The target was a bacterial protein-tyrosine-phosphatase, an enzyme that removes phosphate from tyrosine. Its site was formed mainly by loops and neighbouring helices, and a 90-residue minibinder was set against it.

Target sequence: MNVLFVCTLNVARSVAAERMYRGTPGMSVRSAGTSERARRHVSATDVAWADRIVVFEDAHSRYLERTFGADVLARVTDVSVDDEFNARSPDLLAALRDSLVDVLGQPGAASAPD

Starting binder sequence: NNMSESEPVLVIIRKDEEKNTFRIYIAKSDNDAKIFEGPKKEYDEAIRIFMDFVRRKGVDIVKVDEDTYEMSRKDAEEFKKEIEKIYPKR

All complexes here were modelled, and every binding outcome is a prediction drawn from those models rather than a measurement. The starting binder served as the working design until a variant bettered it.

Design 1 changed the binder's R to V at position 14, in strand 1, and D to M at position 32, in strand 3. R14 had packed against target R39 and hydrogen-bonded to its backbone, while D32 had no steady contact. Relative to the working design, the pair was predicted to bind far worse and was dropped. No reliable pose emerged. Valine cannot supply arginine's side-chain hydrogen bond, but either change could have been responsible.

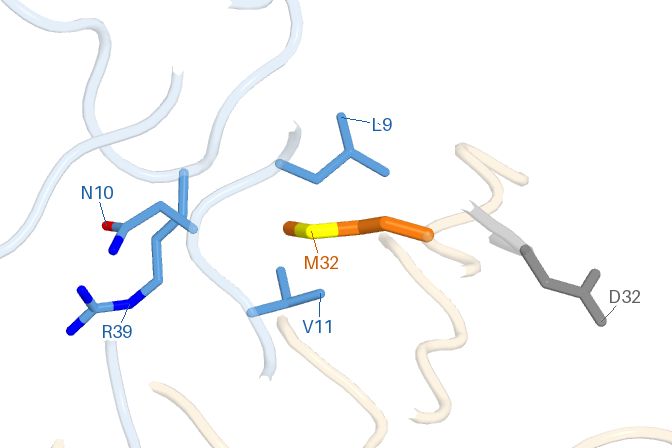
D to M at position 32, overlaid on the earlier pose near target L9, N10, V11 and R39, with the old side chain gray, the new one orange and target residues blue. Here and below, any dashes link polar atoms that lie close in one sampled model; the description keeps to bonds found in a majority of the models.

Design 2 changed I to V at position 35, in strand 3, where the isoleucine rested against target L9 and R37. The predicted effect on binding was a reduction, so isoleucine stayed. Valine kept R37 but lost L9, suggesting that it was too short to bridge them. A backbone hydrogen bond from binder R90 to target R37 also disappeared.

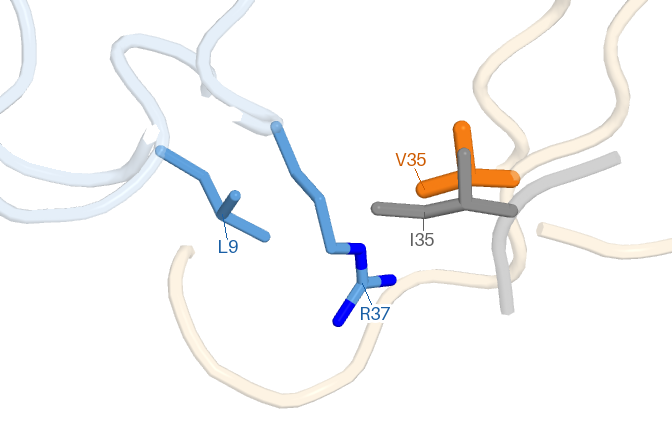
I to V at position 35, with target L9 and R37.

Design 3 changed P to S at position 39, a strand 3 residue with no steady target contact. The variant's modelled grip was tighter than before, and it became the working design. Serine made no steady contact either, and binder R90 again lost its bond to target R37, so the contacts did not explain the gain. Replacing proline may have eased the strand's geometry.

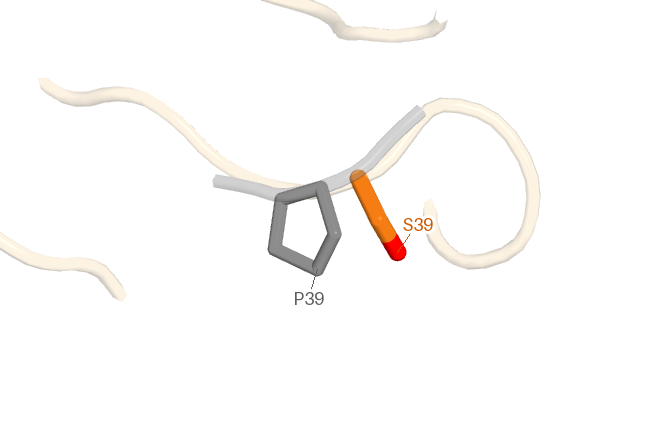
P to S at position 39, with no target residue near enough to draw.

Design 4 changed K to E at position 28 and S to L at position 29, both in strand 2. K28 had grazed target F85 and N86, and S29 had packed against and hydrogen-bonded to target D83. By prediction, this pair bound far worse than the working design, and it was discarded. The complex could not be modelled with confidence. A new negative charge and a greasy side chain might each sit badly near an aspartate.

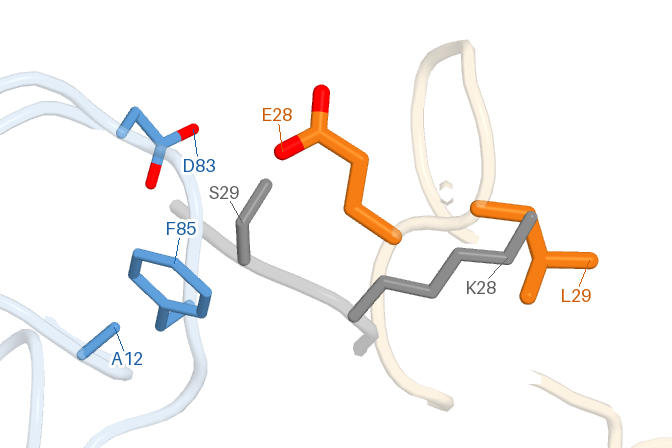
K to E at position 28 and S to L at position 29, overlaid on the earlier pose near target A12, D83 and F85.

Design 5 changed Y to D at position 25, in strand 2, and S to N at position 29. Y25 had hydrogen-bonded to the backbone of target R37 and A38, while S29 engaged target D83. The computed effect was an improvement, and both changes were carried forward. D25 formed a salt bridge with target R37, and N29 lay against D83 while hydrogen-bonding to the backbone of F85. Strand 1 also shifted its contacts, with binder L10 replacing I12 against target V11. Either new polar pairing could have helped.

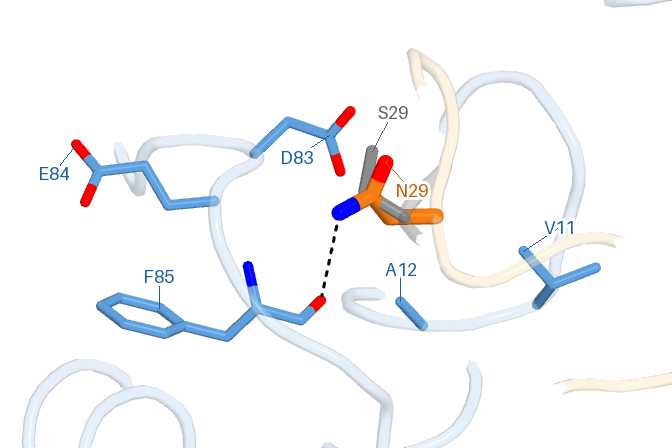
S to N at position 29, with target V11, A12, D83, E84 and F85.

Design 6 changed P to S at position 8 and L to F at position 10, both in strand 1. P8 had leaned on target N86 and R88, and L10 on target V11. The predicted grip tightened, making this the working design. S8 kept proline's contacts and added a backbone hydrogen bond to N86, while F10 spread across V11, V15 and R39. The larger ring plausibly covered more nonpolar surface, though the two changes shared the credit.

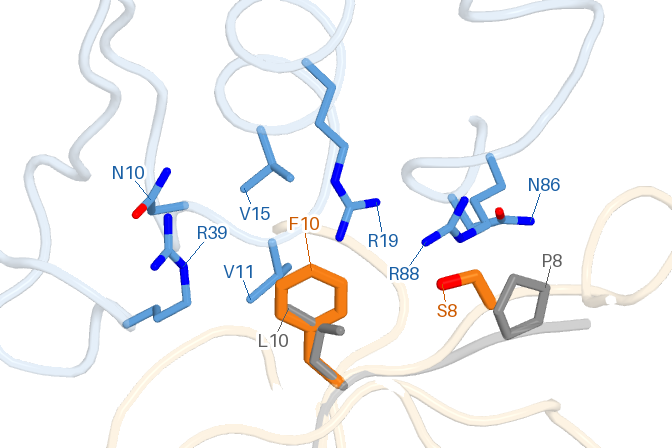
P to S at position 8 and L to F at position 10, with target N10, V11, V15, R19, R39, N86 and R88.

Design 7 changed F to L at position 10 and R to Q at position 14. F10 had covered target V11, V15 and R39, and R14 had packed against target R39 and bonded to the backbone of A38 and R39. Compared with the working design, predicted binding was far worse, and neither change was kept. L10 reached only V11, Q14 retained only the bond to R39, and binder V64 and D65 stopped packing against R39. The shorter side chains seemingly left that target arginine poorly enclosed.

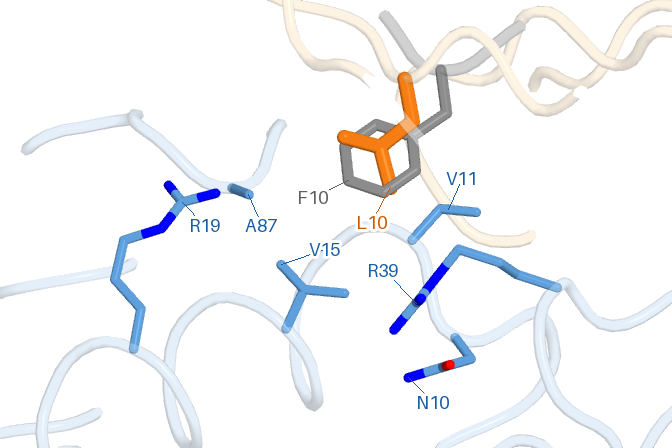
F to L at position 10, with target N10, V11, V15, R19, R39 and A87.

Design 8 changed S to E at position 8 and I to N at position 35. S8 had engaged target N86 and R88, while I35 by now rested only on target R37. The modelled effect was roughly neutral, so the working design stood. Both new residues merely brushed those partners, suggesting that these contacts contributed little or that the changes offset each other.

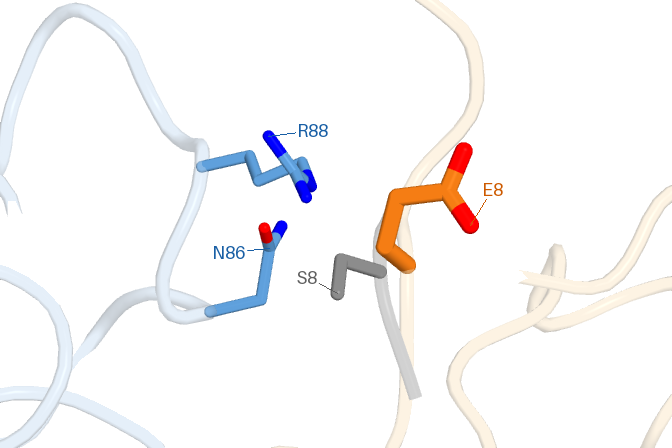
S to E at position 8, with target N86 and R88.

Design 9 changed E to D at position 37, in strand 3, where the glutamate had no steady target contact. The computed grip was looser than before, and glutamate stayed. Binder D37 did gain a salt bridge with target R37, so the contacts left the loss unexplained. Aspartate generally suits strands less well, which may have outweighed the new pairing.

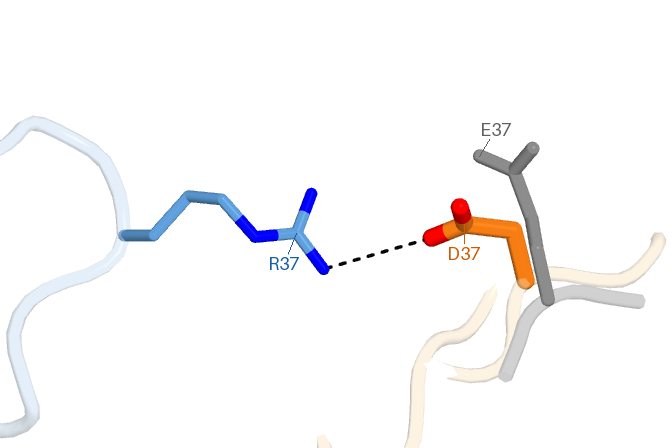
E to D at binder position 37, with target R37.

Design 10 changed S to E at position 6, a loop residue without steady target contact, and I to V at position 35, which touched target R37. The variant was expected to bind about as well as the working design and was not adopted. E6 found no partner, and V35 kept R37. Unlike in design 2, there was no contact with target L9 to lose, which may explain why valine was tolerated.

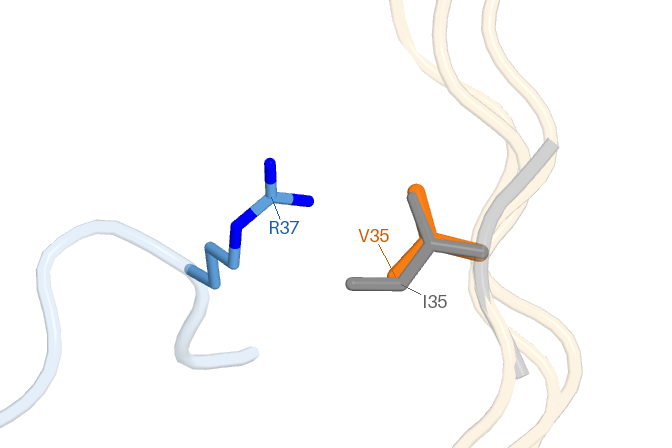
I to V at position 35, with target R37.

Design 11 changed S to P at position 8 and E to L at position 70, in strand 5. S8 had a backbone hydrogen bond to target N86, and E70 had salt bridges to target R19 and R88. The predicted effect was a large reduction, and both changes were rejected. No dependable pose was found. Proline had been accommodated in earlier designs, so suspicion fell on the lost charge.

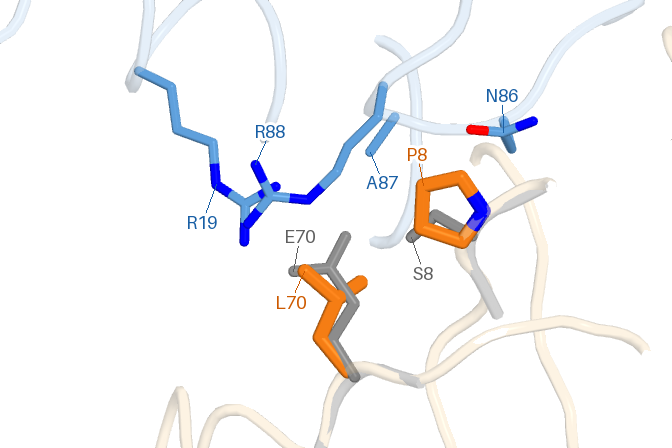
S to P at position 8 and E to L at position 70, overlaid on the earlier pose near target R19, N86, A87 and R88.

Design 12 changed D to E at position 30, in a loop, and A to Q at position 33, in strand 3. D30 had hydrogen-bonded to target T8 and the backbone of T8 and L9, and formed a salt bridge with R13, close to the acidic E57 and D83. A33 had only skimmed target L9 and R37. The modelled grip was far looser, with no trustworthy pose, and the variant was set aside. Glutamate's extra carbon may have pushed the charge out of a closely fitted network, although Q33 could also have interfered.

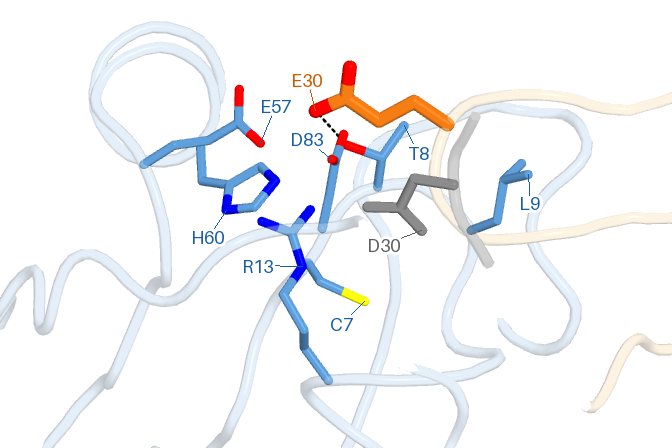
D to E at position 30, with target C7, T8, L9, R13, E57, H60 and D83.

Design 13 changed only E to L at position 70, the partner of target R19 and R88. Relative to the working design, it was predicted to bind far worse, so E70 remained. Again no convincing pose formed, showing that this change could account for design 11 by itself. Leucine presumably left the arginines without a compensating charge.

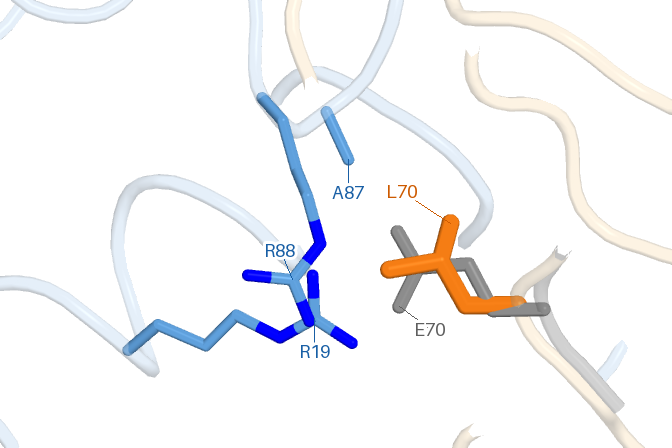
E to L at position 70, overlaid on the earlier pose near target R19, A87 and R88.

Design 14 changed E to H at position 7, in a loop, and F to L at position 10. E7 had lightly touched target N86, while F10 spanned target V11, V15 and R39. The computed effect was a large reduction, and the pair was dropped. H7 just brushed R88, and L10 again held only V11. Binder V64 lost target R39, and binder K28 lost target F85. The echo of design 7 pointed to the missing ring without isolating it.

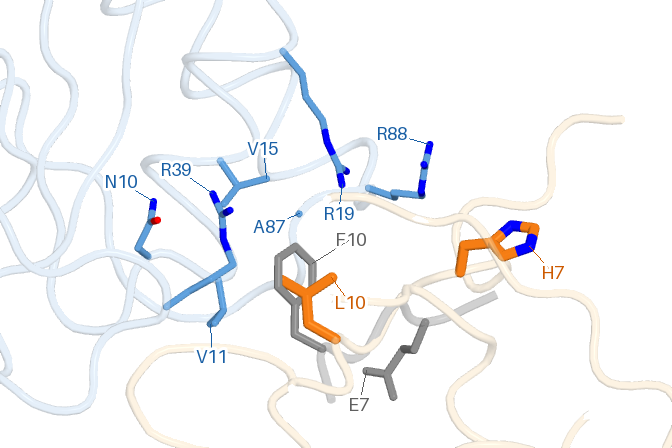
E to H at position 7 and F to L at position 10, with target N10, V11, V15, R19, R39, A87 and R88.

Design 15 changed R to Q at position 23, in strand 2, where the arginine lay against target R37 despite their like charges. The predicted grip loosened, so arginine was retained. Q23 hardly reached R37, and binder R14 gained a bond to the R37 backbone while losing its packing against target R39. The lost packing apparently mattered more than the relieved repulsion.

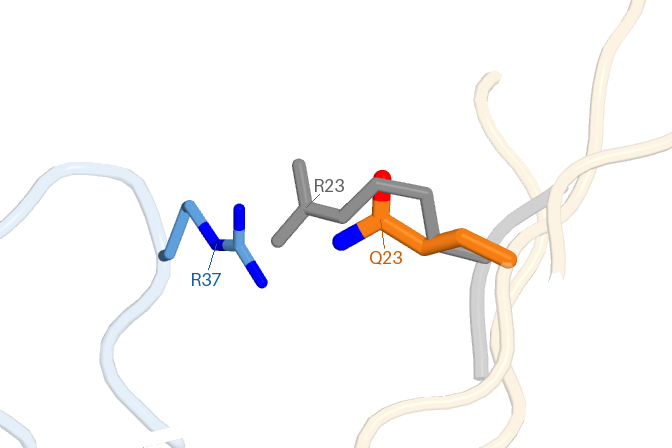
R to Q at position 23, with target R37.

Design 16 changed F to L at position 10 and D to E at position 30. F10 had covered target V11, V15 and R39, and D30 had engaged target T8, L9 and R13. Against the working design, modelled binding was far worse, and neither change was kept. The pose was unreliable, as in design 12, consistent with a need for aspartate's shorter reach, though both changes may have contributed.

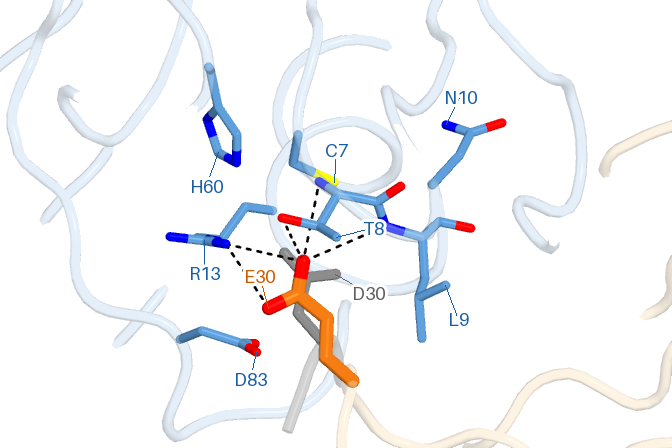
D to E at position 30, with target C7, T8, L9, N10, R13, H60 and D83.

The best overall was design 6, predicted to bind far better than the start, with a confidently modelled interface. It carried P to S at position 8, L to F at position 10, Y to D at position 25, S to N at position 29 and P to S at position 39.

Final binder sequence: NNMSESESVFVIIRKDEEKNTFRIDIAKNDNDAKIFEGSKKEYDEAIRIFMDFVRRKGVDIVKVDEDTYEMSRKDAEEFKKEIEKIYPKR

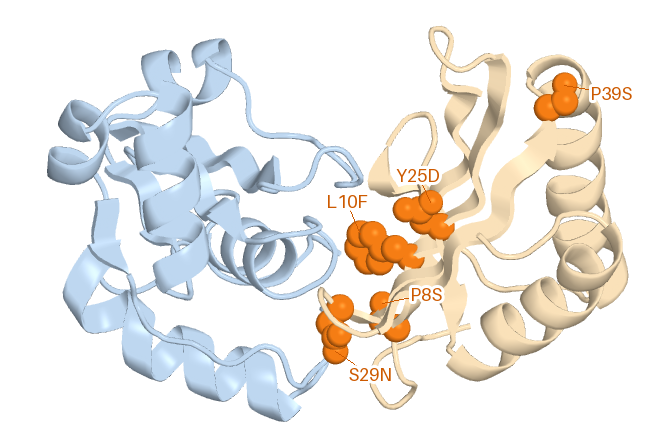
The whole final complex, with the target pale blue, the binder pale orange and side chains differing from the start as orange spheres.

The predictions favor a binder that meets this target's arginines with well-placed acids and close packing. The clearest requirement is a negative charge at binder position 70, between target R19 and R88. Evidence from paired changes also supports a short acid at position 30 by target T8, L9 and R13, an aromatic ring at position 10 over V11, V15 and R39, and arginine at position 14 along the A38 and R39 backbone. Target R37 appears best served by arginine at binder position 23 and aspartate at 25, and the loop from D83 to F85 by a small polar residue such as asparagine at 29. Serine is preferred to proline at binder position 39, while positions 6, 8 and 35 look more forgiving in the final setting.

The models argue against shrinking the side chains around target R39, lengthening binder D30, or putting leucine at position 70. They also caution against judging by charge alone, since both adding a salt bridge to target R37 from position 37 and removing the like charge at position 23 weakened predicted binding.